Fitting an antibody to a mixed surface on an anti-sigma factor antagonist

A surface that mixes oily and polar groups poses a chemical problem. Covering its hydrophobic side chains is generally favorable, but the amides, hydroxyls and charges among them lose water as well, and need new partners. The helices and loops at this site on an anti-sigma factor antagonist from Desulfonatronum are just such a mixture. Every structure and binding change described here is a computer model's prediction, and none is an experimental observation.

The target sequence is: MEIKENSRREIVVFTLQGRLDGNEAQAFEERVLIKLDQGATKLVFDFHQLDYINSSGLRVLVMTYQRLQAANGRIAICGLKDYIQEIFDISGYNEIFAMYADCDAALRELQDK

The starting antibody Fv is: VH: QVQLQQSDAELVKPGASVKISCKASGYTFTSDVFHWAKQKPEQGLEWIGYILTSSGNTKYNEKFKGKATLTADKSSSTAYMQLNSLTSEDSAVYFCKREDDEHWGQGTTLTVSS VL: DIQMTQSPASLSVSVGETVTITCRASENIFFLLAWYQQKQGKSPQLLVYALGILADGVPSRFSGSGSGTQYSLKINSLQSEDFGSYYCQHLLNVPQTFGGGTRLEIK

Numbering runs sequentially along each chain. H: and L: mark the antibody's heavy and light chains, and residues without a prefix belong to the target. Each variant is made from, and compared with, the best design so far, called the template.

At the outset, the heavy chain meets the polar stretch from D21 to Q26 and reaches across to S56. The light chain covers a more hydrophobic region that includes L58, V62, Y65, I87 and Y93.

H:D100L, in CDR-H3, is predicted to bind far worse. The aspartate sits close to the like charge of D21, but it also hydrogen bonds to the backbone of G22. Leucine cannot make that bond, and the antibody adopts a different pose, with the new side chain against target L33. The polar anchor seems to matter more than the repulsion.

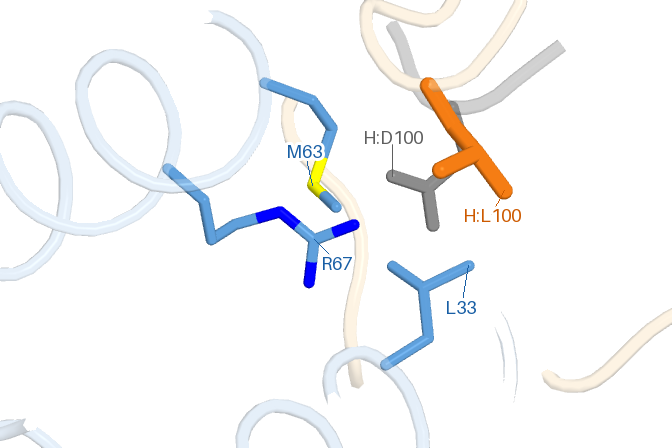
H:D100L near target L33, M63 and R67, with the old binder overlaid on the new pose, the old side chain gray, the new one orange and target residues blue. Throughout, dashed lines are the polar contacts of just the one model drawn; the discussion ignores those that don't recur across predictions.

L:F31N, in CDR-L1, is a better predicted binder and becomes the template. Phenylalanine lies against G92, Y93 and I96. Asparagine keeps the Y93 contact and hydrogen bonds to the S91 backbone, while the backbone of H:D32 gains a bond to N23. A small amide probably suits the exposed backbone here better than a ring does.

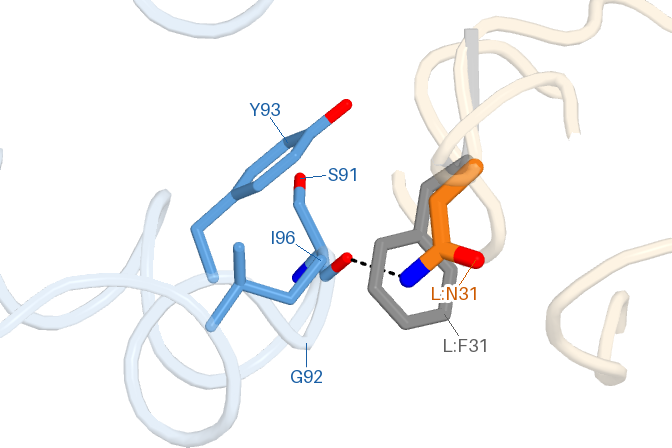
L:F31N beside S91, G92, Y93 and I96.

With H:T30Y, predicted binding is essentially unchanged, and the template stays. Neither side chain at this CDR-H1 position makes lasting contact with the target, so the ring has little to contribute.

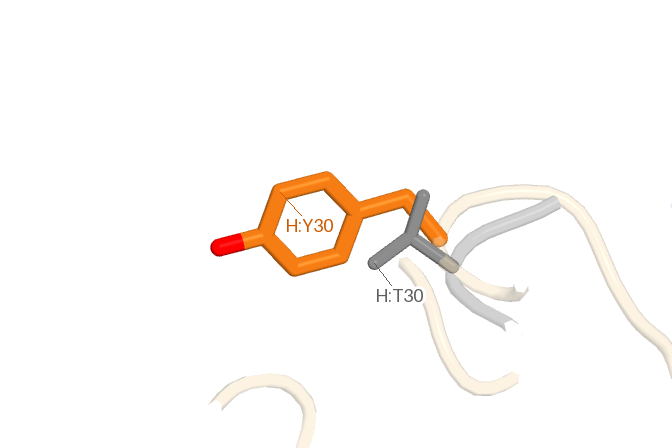
H:T30Y, with no target residue near enough to draw.

The CDR-L3 replacement L:L92Y gives a poorer predicted binder. Leucine rests on V62. Tyrosine does too, and also reaches Q66 and hydrogen bonds to it. These added contacts do not explain the decline.

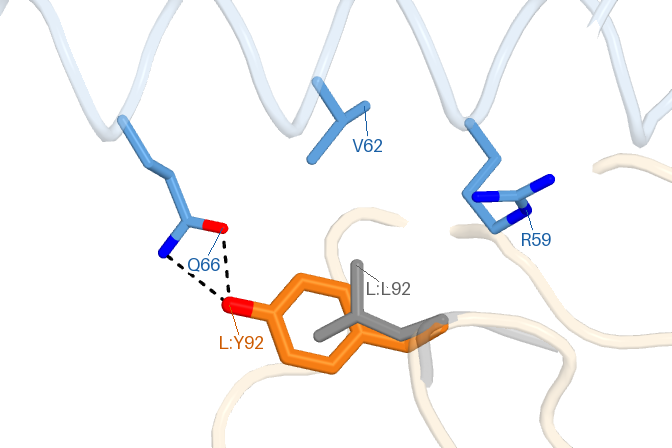
L:L92Y with R59, V62 and Q66.

H:E99T/L:N31F/L:L32I is predicted to bind much worse. Threonine loses the glutamate's hydrogen bond from CDR-H3 to S56, and the restored phenylalanine only grazes S91. In CDR-L1, isoleucine keeps L58 and R59 but trades V62 for S55. Undoing the helpful asparagine probably costs something, though the three effects cannot be separated.

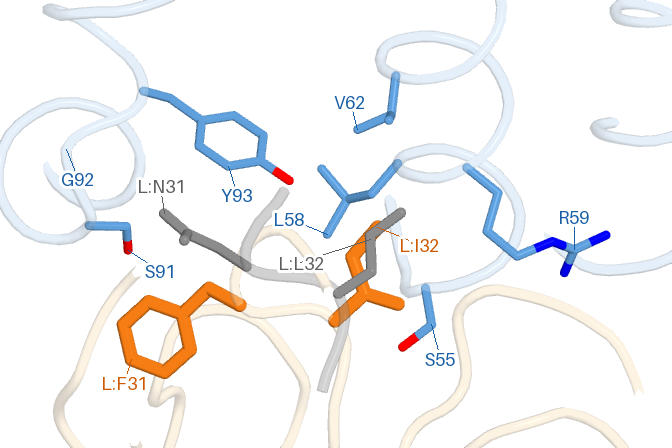
L:L32I and L:N31F near S55, L58, R59, V62, S91 and Y93.

H:Y50K/H:E99A/L:L91K is a far poorer predicted binder. Alanine cannot hydrogen bond to S56. The lysine at H:50, replacing a tyrosine that skims Q26, brings positive charge close to R59, and the one at L:91 brushes the same arginine, as the leucine did. Repulsion and the missing bond are both plausible causes.

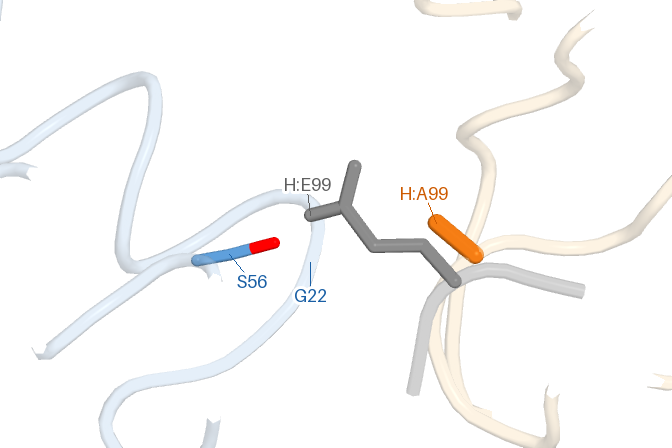
H:E99A with G22 and S56.

H:Y50F, in CDR-H2, is predicted to bind about equally well and is not kept. Either ring makes only glancing contact with Q26, so the hydroxyl appears dispensable in this template. The bond from H:D32 to N23 disappears without evident cost.

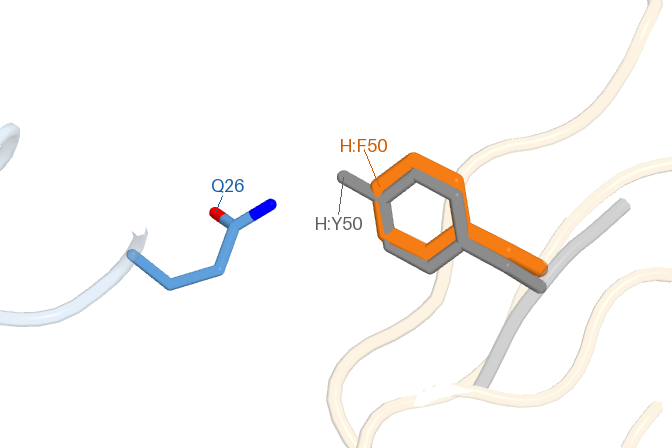
H:Y50F beside Q26.

L:L92E is predicted to bind worse. Leucine's contact with V62 gives way to faint touches on R59, V62 and Q66, with no salt bridge to the arginine. As tyrosine also fares worse, a medium-sized aliphatic side chain may be the best match beside this valine.

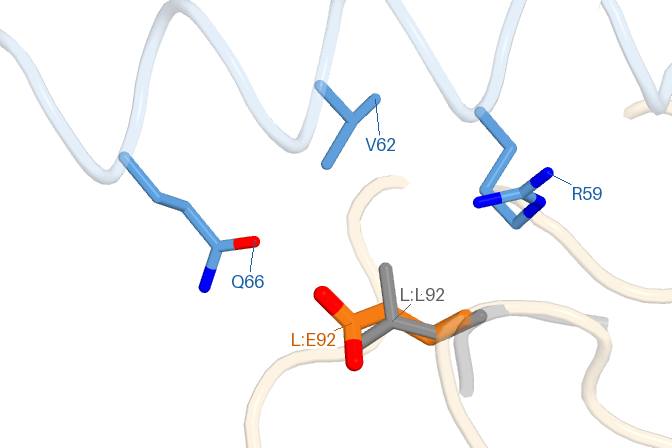
L:L92E with R59, V62 and Q66.

In CDR-L2, L:L51Y makes a poorer predicted binder. Tyrosine lies against S91 just as leucine does, but neighboring L:A50 loses its backbone hydrogen bond to that serine. The ring may be too bulky for the loop to sit comfortably.

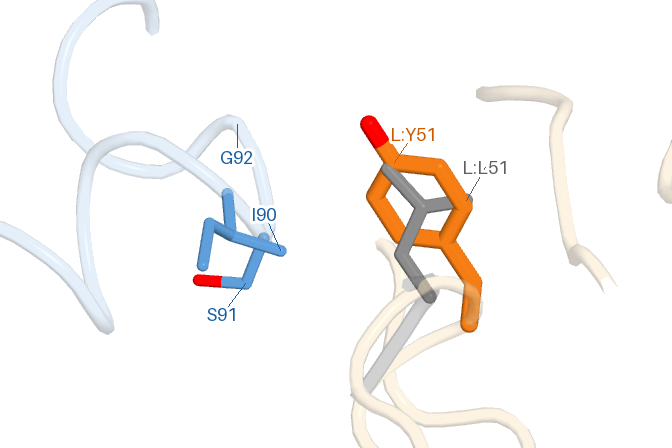
L:L51Y near I90, S91 and G92.

The L:L32V variant is predicted to bind worse. Leucine spans L58, R59 and V62, whereas the shorter valine misses L58. The heavy chain also loses contacts with G22 and N23. This helix face seems to call for a side chain with more reach.

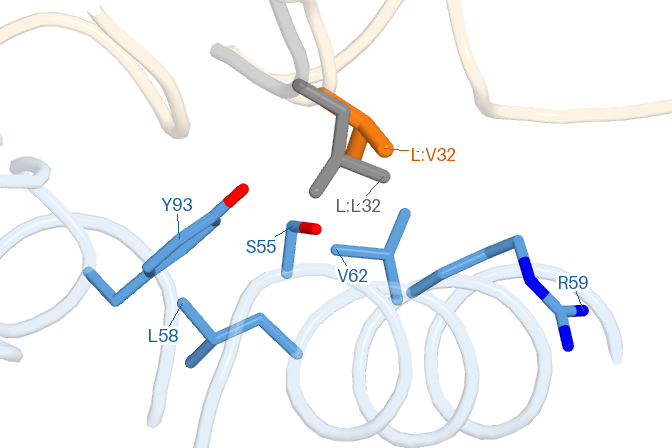
L:L32V facing S55, L58, R59, V62 and Y93.

H:L52N, in CDR-H2, is predicted to bind better and is carried forward. Leucine simply leans on Q26, while asparagine fits against both N23 and Q26 and hydrogen bonds to each. Around it, H:S54 releases N23, the backbones of H:T30 and H:S31 take it up, and H:V33 shifts from G22 to Q26. Amides both donate and accept hydrogen bonds, which likely makes asparagine a good partner for these two.

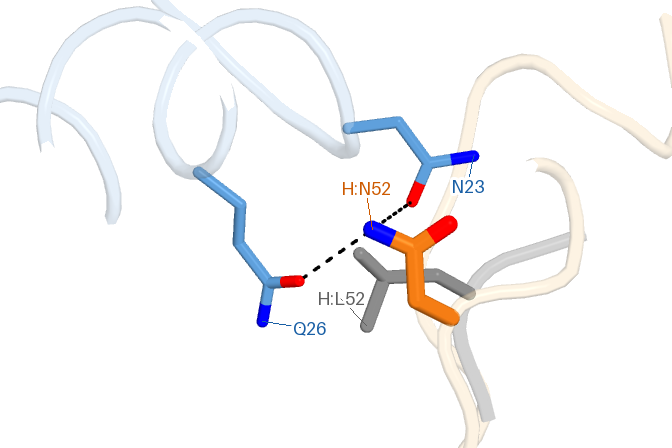
H:L52N with N23 and Q26.

L:G52K leaves predicted binding about level, so glycine stays. Lysine turns a marginal contact with I90 into a firm one, but L:I53 loses its own contact there. One CDR-L2 residue may simply be standing in for another.

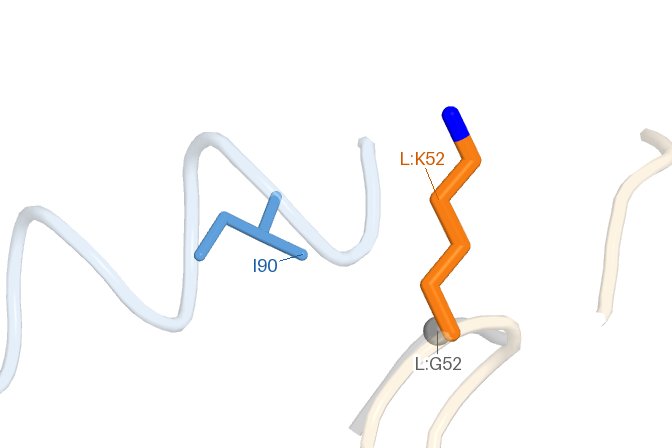
L:G52K beside I90.

H:N52F is a poorer predicted binder. The ring still covers N23 and Q26 but hydrogen bonds to neither. H:T30 and H:S31 let go of N23, and H:S54 and H:V33 return to their earlier partners. Together with the leucine result, this suggests that covering these amides is worth less than pairing with them.

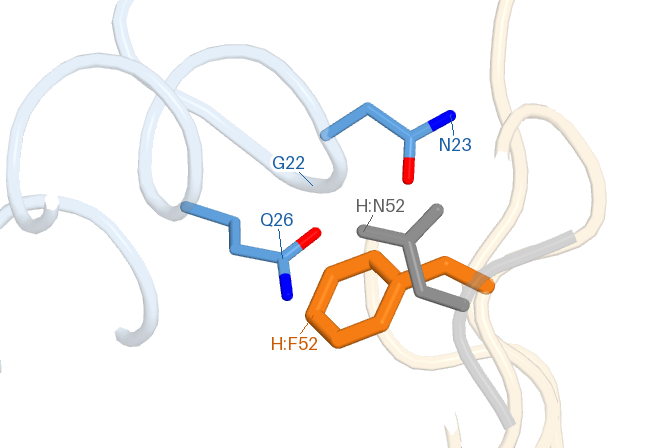
H:N52F with G22, N23 and Q26.

L:L51V is a comparable predicted binder and is not adopted. Valine draws back from S91, while the backbone of L:N31 gains a hydrogen bond to Y93. The position appears to tolerate shrinking better than enlargement.

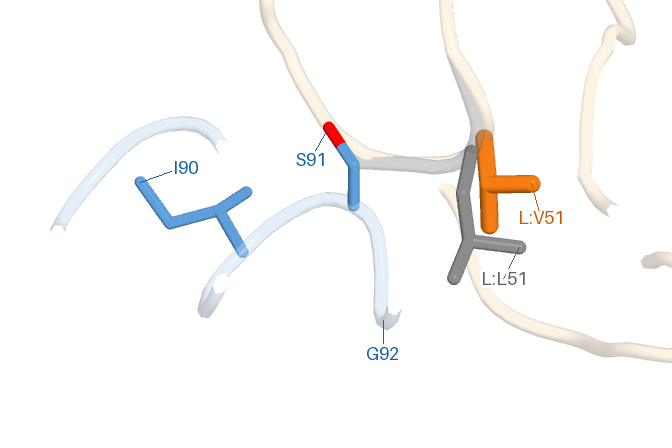
L:L51V near I90, S91 and G92.

H:V33Y/H:D100N/L:L91R is predicted to bind worse. Tyrosine leaves Q26 for G22 and hydrogen bonds to R59 and, through its backbone, N23. Asparagine removes the like charge beside D21 and keeps side-chain bonds to G22 and N54, though the backbone bond to N54 goes. At L:91, a backbone bond to R59 is exchanged for an arginine bond to S55. The contacts offer no clear explanation, although another positive charge in the neighborhood of R59 could be unfavorable.

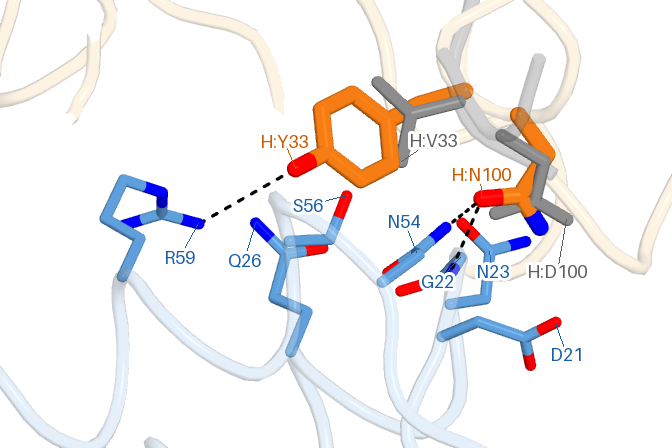
H:D100N and H:V33Y among D21, G22, N23, Q26, N54 and R59.

For L:F30Y/L:L32M/L:A50E, predicted binding is much the same, and the template stands. Tyrosine preserves the phenylalanine's contacts with V62, Y65 and Q66. Methionine covers everything leucine does, plus S55. Glutamate gives up the backbone bond to S91, bonds to S55 and lies against Y93. These replacements may each be neutral, or may offset one another.

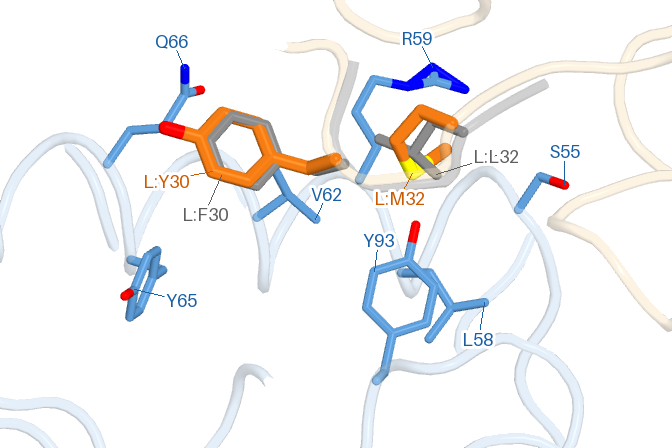
L:F30Y and L:L32M with S55, L58, R59, V62, Y65, Q66 and Y93.

H:E99D/L:L51T/L:G52A is a better predicted binder and becomes the template. Aspartate keeps the hydrogen bond to S56 but loses the salt bridge that glutamate makes with R59 in the preceding template. Threonine eases away from S91, alanine settles against I90, and L:I53 gains contact with S91. The backbones of L:N31 and L:L32 form bonds to Y93, while bonds from H:D100 to N54, L:A50 to S91 and L:L91 to R59 are lost. The light chain may be seated better, but no single replacement can be credited.

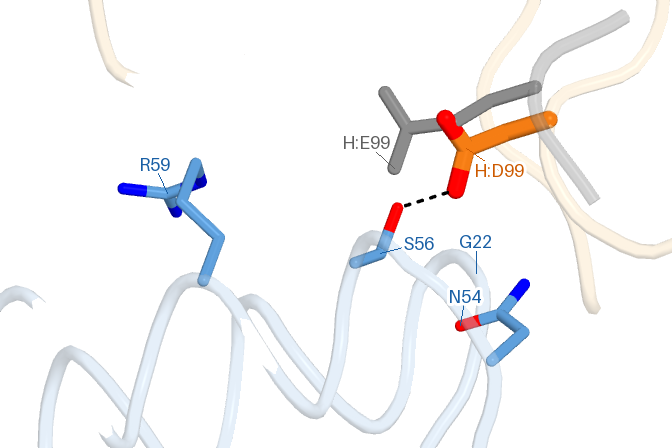
H:E99D with G22, N54, S56 and R59.

The best design overall is therefore L:F31N/H:L52N/H:E99D/L:L51T/L:G52A. It is predicted to bind far better than the starting antibody, and its interface is modelled with confidence.

Its sequence is: VH: QVQLQQSDAELVKPGASVKISCKASGYTFTSDVFHWAKQKPEQGLEWIGYINTSSGNTKYNEKFKGKATLTADKSSSTAYMQLNSLTSEDSAVYFCKRDDDEHWGQGTTLTVSS VL: DIQMTQSPASLSVSVGETVTITCRASENIFNLLAWYQQKQGKSPQLLVYATAILADGVPSRFSGSGSGTQYSLKINSLQSEDFGSYYCQHLLNVPQTFGGGTRLEIK

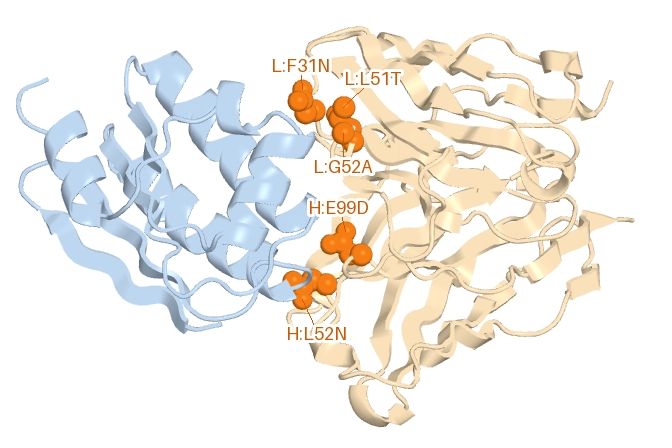
The final complex, with the target pale blue, the binder pale orange and side chains that differ from the start as orange spheres.

On this target, the predictions favor small polar side chains at the polar edges. Asparagine at H:52 pairs with N23 and Q26, supported by the CDR-H1 backbone, and asparagine at L:31 meets the S91 backbone. CDR-H3 does best with aspartate at H:100 for G22 and an acid at H:99 for S56, although the evidence for H:99 comes only from combined replacements.

Over the hydrophobic region, the favored designs keep an aromatic ring at L:30 against V62, Y65 and Q66, leucine or a similarly long side chain at L:32 to span L58 through V62, and leucine at L:92. Alanine at L:52 and isoleucine at L:53 cover I90, with the latter also reaching I87. The predictions argue against hydrophobic side chains at H:52 and H:100, large rings at L:31, L:51 and L:92, an acid at L:92, shortening L:32 and, more tentatively, positive charge near R59.